Nanobody mutations against a deazaflavin-dependent oxidoreductase

A phenylalanine on one of the target's strands offers a binder a nonpolar ring in a site otherwise rich in charged and polar side chains. The target is a nitroreductase family deazaflavin-dependent oxidoreductase from Chloroflexota, and the binder is a 122-residue nanobody.

Target sequence: MASTPSKTMRKVLQAGNGLHVALYRQSSGKFANRIANLPVLLITTFGRKSGKPYTNPVVYIKEGQDFVVSATNGGSDTVPGWYLNLKSRPEAQIEVGQTVYRVQVTITEGEERSRLYEKFKTASSNFVKYEKDTSRVLPVIRLTPINQKEV

Starting nanobody: QVQLVESGGGVVQPGRSLRLSCAASGFISMIFLDGWYRQAPGKQRELVASIFGALGSTNYADSVKGRFTISRDNSKNTMYLQMNSLKPEDTAVYYCATYTFNRRTRYITEHWGQGTQVTVSS

Backbone model:
Amino acid sequence: MASTPSKTMRKVLQAGNGLHVALYRQSSGKFANRIANLPVLLITTFGRKSGKPYTNPVVYIKEGQDFVVSATNGGSDTVPGWYLNLKSRPEAQIEVGQTVYRVQVTITEGEERSRLYEKFKTASSNFVKYEKDTSRVLPVIRLTPINQKEV
Amino acid sequence: QVQLVESGGGVVQPGRSLRLSCAASGFISMIFLDGWYRQAPGKQRELVASIFGALGSTNYADSVKGRFTISRDNSKNTMYLQMNSLKPEDTAVYYCATYTFNRRTRYITEHWGQGTQVTVSS
């Protein structure tokens, strides 16, 4: 199974990712706010070594006050860069529609990871496919909004 | 706009300490991340230490953990990098940077200082 895209396809996907972010931001989340009929947020993380910001659209589910995402990378055997950045720095910023949140990041494990991933599979069969396409355990990340009063 | 000015660099012997300061001035809307970066000759600029604007959580490059400490004094709009147990491999130009988020445009803007030289040699 060819789960790793070619160099050319990666460049096309990166260009599409940039356009997706731009459309989402310009419309304040009114456009480009779904992938495979699931809602999308933008997550901004800082590169582990470079310290530069990177913004990615990611499908999410809600659980209580939290936003939950999974680092599936489309079922690829490679982890997405934004996930590695979160492991290094467990704070991020997300944009959900018109709202900007700063979030504390929790990488879930064990039964909680599995329970949350099942919610993704119930929401879209793509997540069943992603799990079959790779041998790695697909991370599930809880994003908890930080209550802030900063100027 | 935001202006950053580094100070505190110099020449020191291995094992000694230096404290770098980064004073910020100008209108600041929302600080996303403050960081210290360094660039040695012939190498790419790398993140050394960072502090997030919201929770104040800190992060360090592996090469400086336990030796360097980043801090921020919000009343003075100044961040610091305390560098202890300095080694020759810490020799570099050190830059402070601030990433801010503009709520209206939703763009992230980077602001950089001019750099201060740190040289660790006997």

All structures and binding changes here are computational predictions, not experimental observations. Numbering runs sequentially along each chain, without an antibody scheme. Each step makes a binder mutation in the reference, meaning the best design so far, which at first is the starting nanobody.

Q: Does Y99F in CDR3 weaken or strengthen the association with the target?

A: It is predicted to do neither. Both rings rest against target F46 and P53, which suggests that the tyrosine hydroxyl adds little.

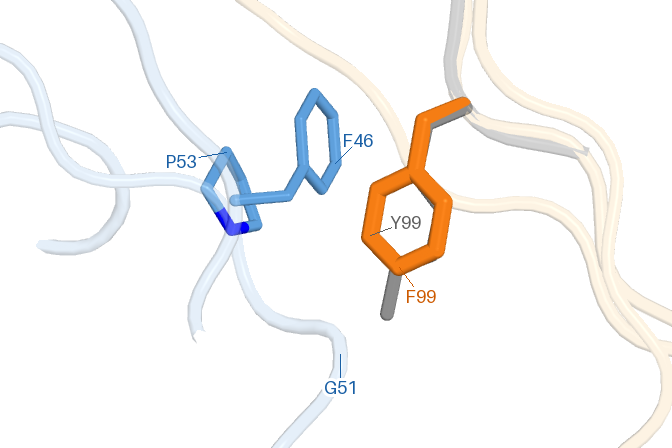
Y99F near target F46, G51 and P53 (blue), with the old side chain gray, the new one orange and the old binder laid onto the new pose. In every panel, a dashed line is a polar contact in that particular model; the text counts only contacts that most of the models share.

Q: What is the binding outcome of Y99L?

A: Impaired binding is predicted. Leucine still reaches target F46 and P53, but binder Y37 loses target G51 and binder A54 loses target R102. Since phenylalanine is tolerated, a flat aromatic ring probably fits this patch better than a branched chain.

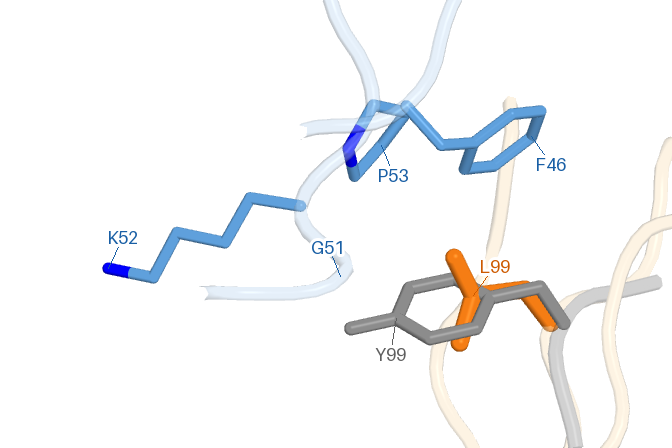
Y99L beside target F46, G51, K52 and P53.

Q: Would I108S, in CDR3, bind better or worse than the reference?

A: Neither; modelled binding is about the same. Serine gives up isoleucine's contact with target P53, and some framework contacts shift or disappear. This nonpolar side chain appears dispensable.

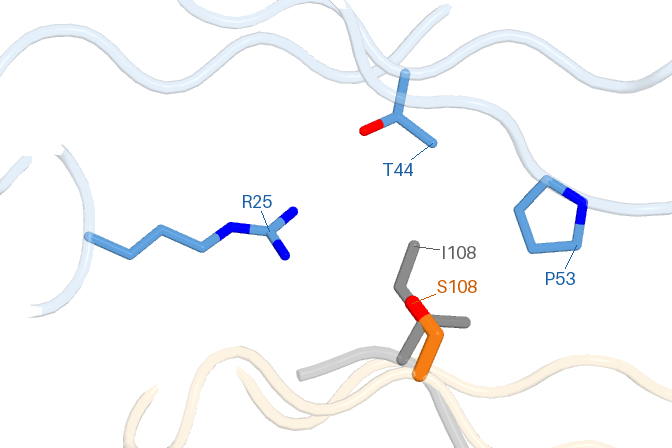
I108S with target R25, T44 and P53.

Q: Does F32A in CDR1 weaken or strengthen the association?

A: Neither, by prediction. Phenylalanine lies against target T44, F46 and Q93, whereas alanine meets only F46. The large ring apparently brings little net benefit despite its reach.

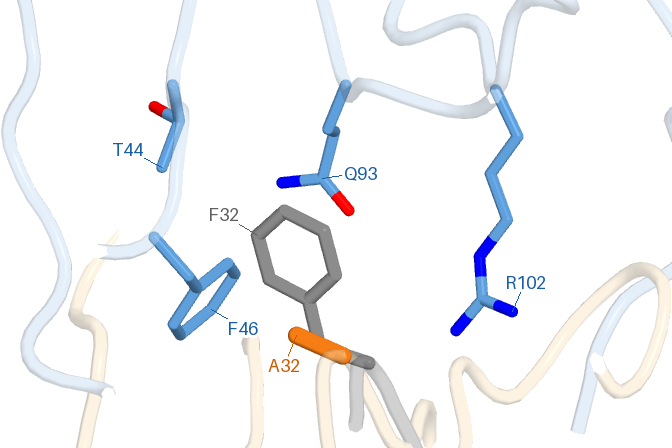
F32A with target T44, F46, Q93 and R102.

Q: How does binding respond to F52E in CDR2?

A: Severely impaired binding is predicted. Phenylalanine lies against target R89 and E91. The variant cannot be placed reliably on the target, so its contacts are unknown, but losing the ring and putting a negative charge near E91 are plausible causes.

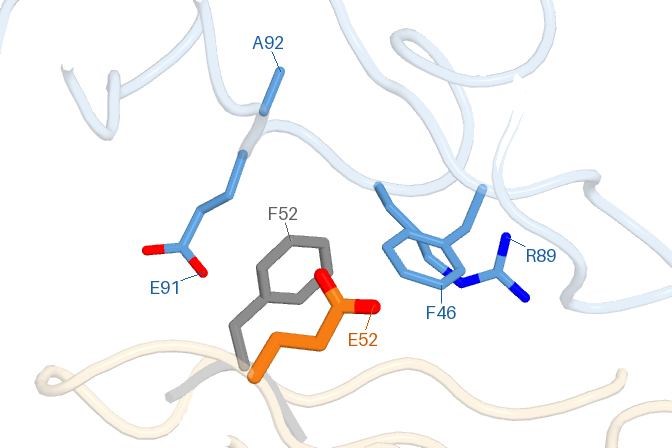
F52E laid onto the earlier design's pose, with target F46, R89 and E91.

Q: Would L55N, in CDR2, bind better or worse than the reference?

A: It is expected to bind about as well. Leucine touches target E91 and I146, and its backbone hydrogen-bonds to E91. Asparagine keeps no lasting contact, so these interactions seem optional.

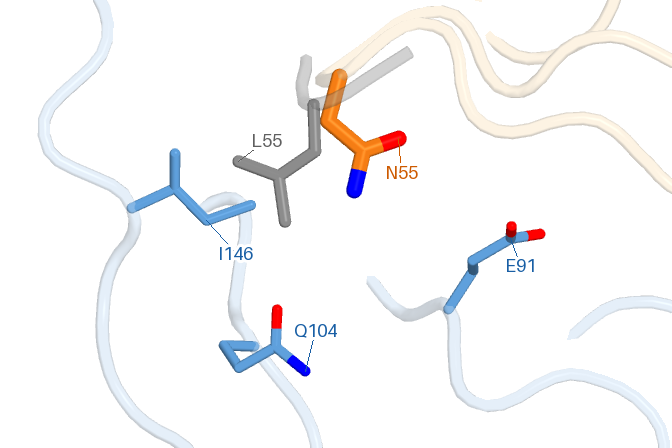
L55N near target E91, Q104 and I146.

Q: Does T109W in CDR3 weaken or strengthen the association?

A: It strengthens the predicted association, and this variant becomes the reference. Threonine has no stable partner, while tryptophan lies along target M9, R10 and K11. Its broad ring probably benefits from covering methionine and the hydrocarbon stems of the basic residues. Other gains include binder Y99 against target V12 and a backbone hydrogen bond from binder M30 to target R102.

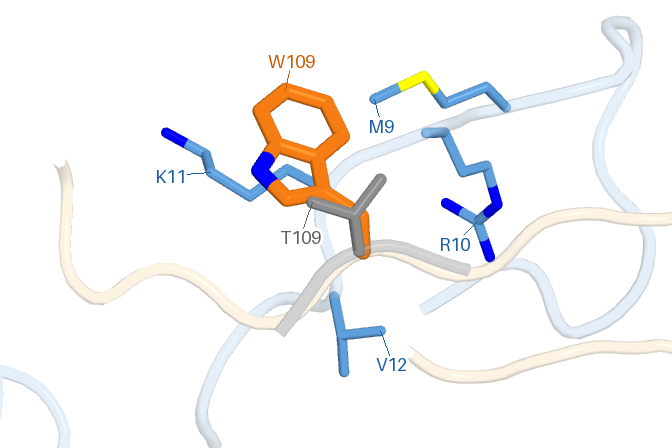
T109W with target M9, R10, K11 and V12, the old binder laid onto the new pose.

Q: What is the binding outcome of S50D in CDR2?

A: Computed binding is essentially unchanged, so serine stays. Its hydrogen bond to target R89 becomes a salt bridge, while binder L47 loses its backbone hydrogen bond with target K49. That loss, or the cost of stripping water from the charges, may cancel any gain.

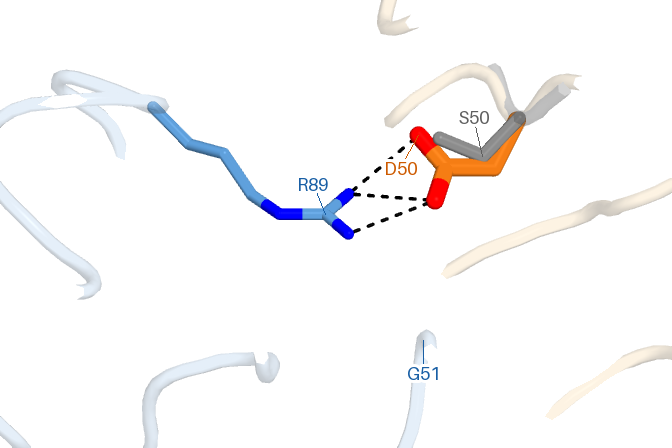
Binder S50D with target G51 and R89.

Q: Would R106T, in CDR3, bind better or worse than the reference?

A: Far worse, the prediction says. Arginine forms a salt bridge with target E95 and both touches and hydrogen-bonds to target R25 and Q98. No dependable arrangement emerges for the variant. Short, neutral threonine presumably cannot replace arginine's reach and charge.

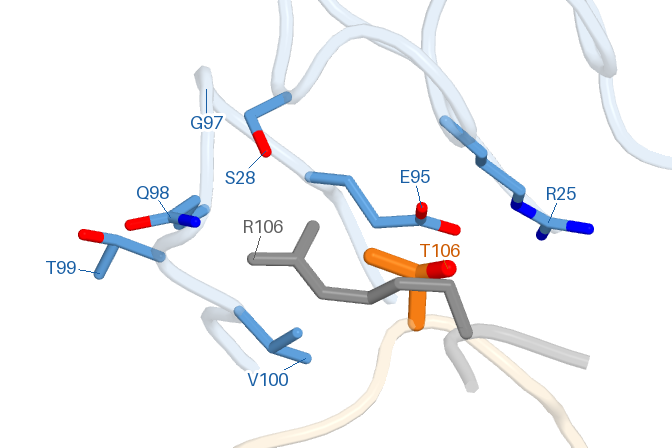
R106T with target residues including R25, E95 and Q98.

Q: Does F32L weaken or strengthen the association?

A: It strengthens it in the model, and the mutation is carried forward. Leucine keeps target F46 and Q93 while releasing T44 and R102. The contacts alone do not explain the gain. With alanine neutral earlier, a medium-sized nonpolar side chain may simply fit best.

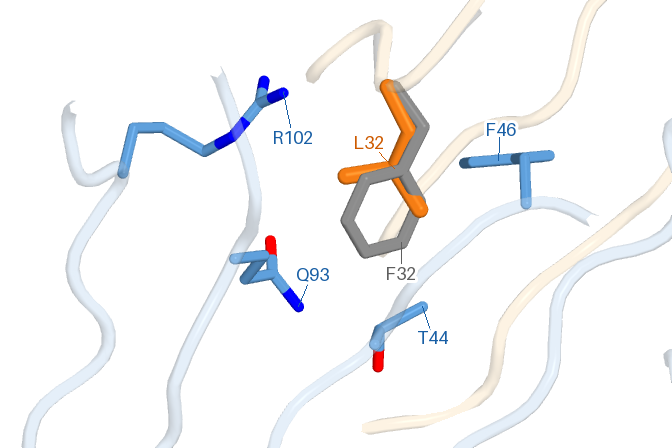
F32L beside target T44, F46, Q93 and R102.

Q: How does binding respond to L32R?

A: Predicted binding is greatly impaired. Arginine loses leucine's hold on target F46 and Q93, and hydrogen bonds from binder I31 to target R102 and from binder Y37 to target G51 disappear. A long cation probably suits neither the nonpolar contact nor the nearby R102.

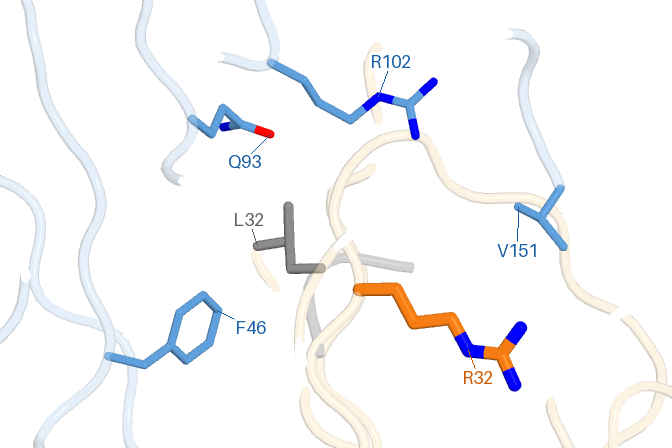
L32R with target F46, Q93 and R102.

Q: Would M30G, in CDR1, bind better or worse than the reference?

A: Better, as computed, and G30 joins W109 and L32 in the reference. Methionine leans on target R102, whereas glycine hydrogen-bonds to it through the backbone. Glycine's flexibility may help the loop settle against that arginine.

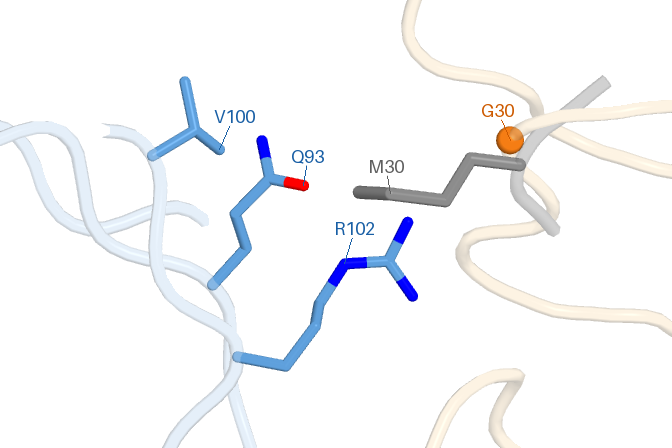
M30G near target Q93, V100 and R102.

Q: Does L55Y weaken or strengthen the association?

A: It is expected to do neither. Tyrosine drops leucine's contacts with target E91 and I146, as asparagine does. New hydrogen bonds from binder S50 to target R89 and from the binder S57 backbone to target E91 may offset these and neighbouring losses.

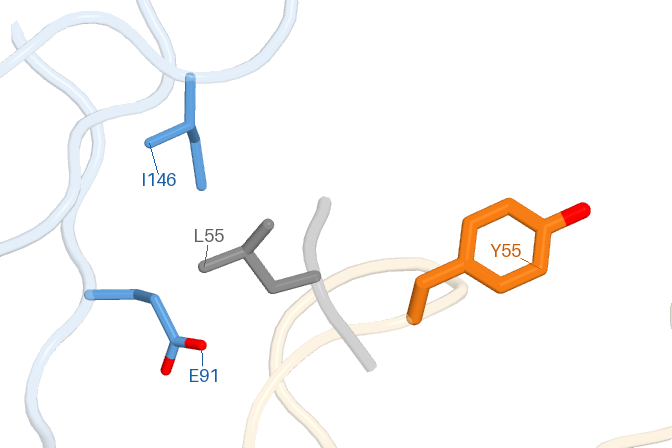
L55Y with target E91 and I146.

Q: What is the binding outcome of W109Y?

A: Roughly unchanged binding is predicted, and tryptophan stays. Tyrosine covers the same target residues, M9, R10 and K11, although binder W112 loses its backbone pairing with target T8. Either aromatic side chain seems to serve.

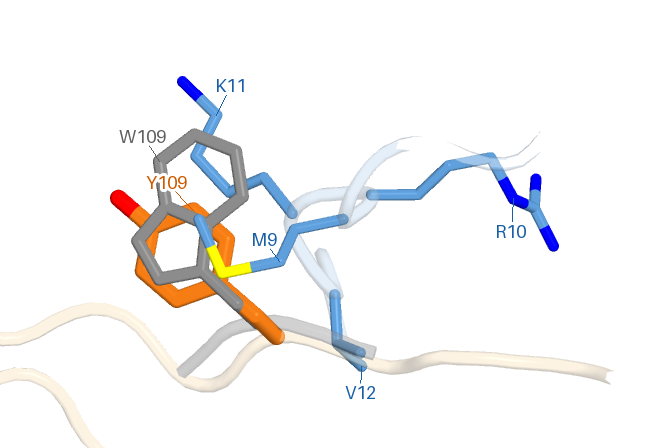
W109Y alongside target M9, R10, K11 and V12.

Q: Would A54G, in CDR2, bind better or worse than the reference?

A: Neither; the two are predicted to bind similarly. Alanine touches target R102 and makes a backbone hydrogen bond to target E91, while glycine only grazes them. A new bond from the binder S57 backbone to target E91 may help compensate.

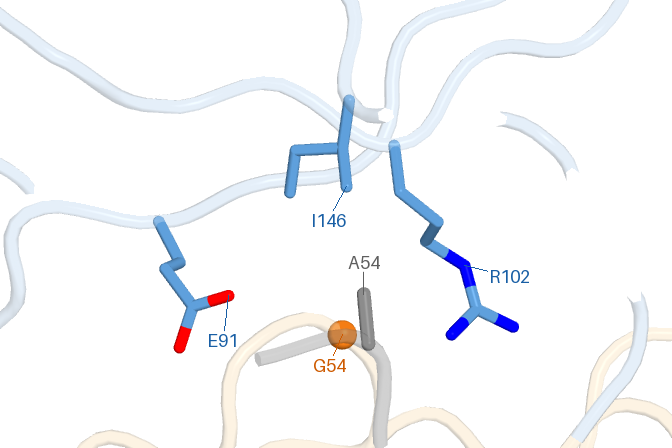
A54G near target E91, R102 and I146.

Q: Does S57E in CDR2 weaken or strengthen the association?

A: It weakens the modelled association. Glutamate still touches target P90 but loses serine's hydrogen bond to target E91, and the bonds made by binder G30 and Y37 break or move. Replacing a small hydrogen-bond donor with an acid beside another acid is the likely cost.

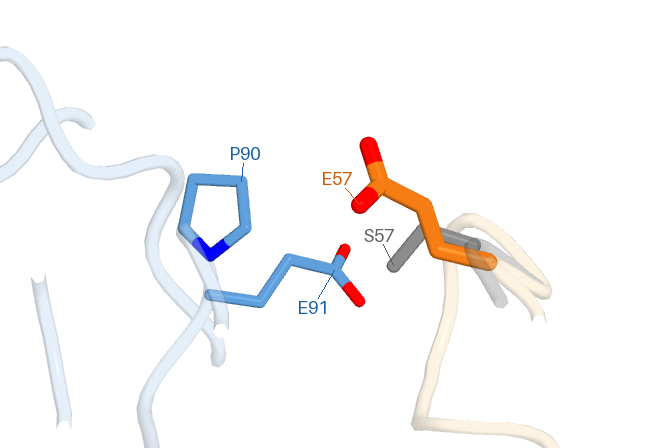
S57E with target P90 and E91.

Q: How does binding respond to F52R?

A: Impaired binding is predicted. Arginine keeps contact with target E91 and hydrogen-bonds to its backbone, but puts a positive charge close to target R89, where the ring lay. As glutamate also fares poorly, this oppositely charged pair seems to prefer a neutral ring to either charge.

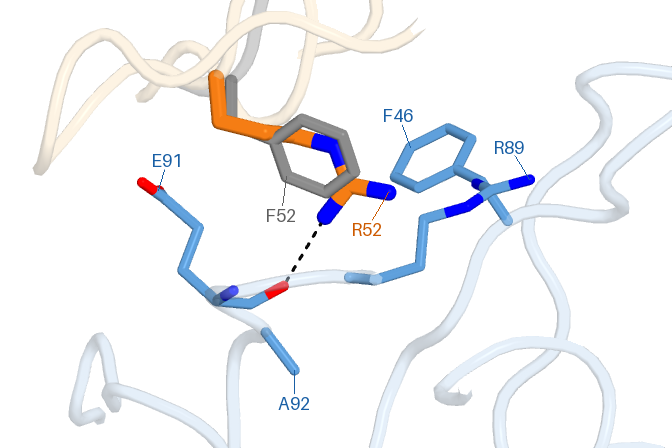
F52R beside target F46, R89, E91 and A92.

The best design overall is M30G/F32L/T109W, predicted to bind far better than the starting nanobody, with a confidently modelled interface.

Final sequence: QVQLVESGGGVVQPGRSLRLSCAASGFISGILLDGWYRQAPGKQRELVASIFGALGSTNYADSVKGRFTISRDNSKNTMYLQMNSLKPEDTAVYYCATYTFNRRTRYIWEHWGQGTQVTVSS

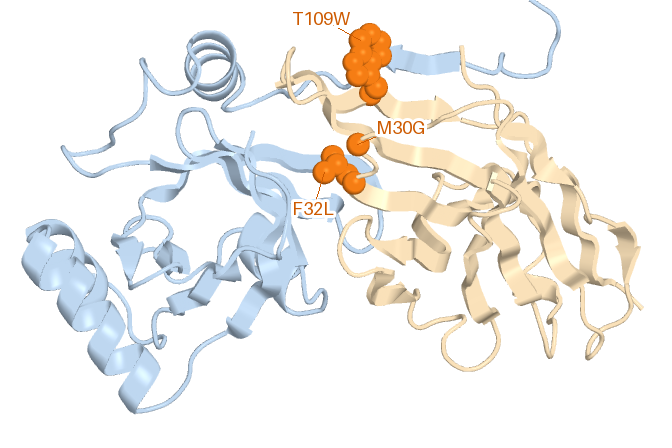
The final complex, with the target pale blue, the binder pale orange and the M30G/F32L/T109W positions as orange spheres.

The predictions favor a binder with aromatic rings at position 52 against target R89 and E91, at 99 against target F46 and P53, and at 109 along target M9 to K11. Around that last ring, binder I108, E110 and W112 pair backbone to backbone with target V12, R10 and T8. They also favor arginine at binder position 106 to reach target E95, leucine at 32 beside target F46, glycine at 30 beside target R102, and serine at 57 to hydrogen-bond with target E91.

Binder positions 50, 54, 55 and 108 tolerate the substitutions tried. The changes to avoid, on these predictions, are either charge at 52, arginine at 32, an acid at 57, a nonaromatic side chain at 99 and a short neutral one at 106.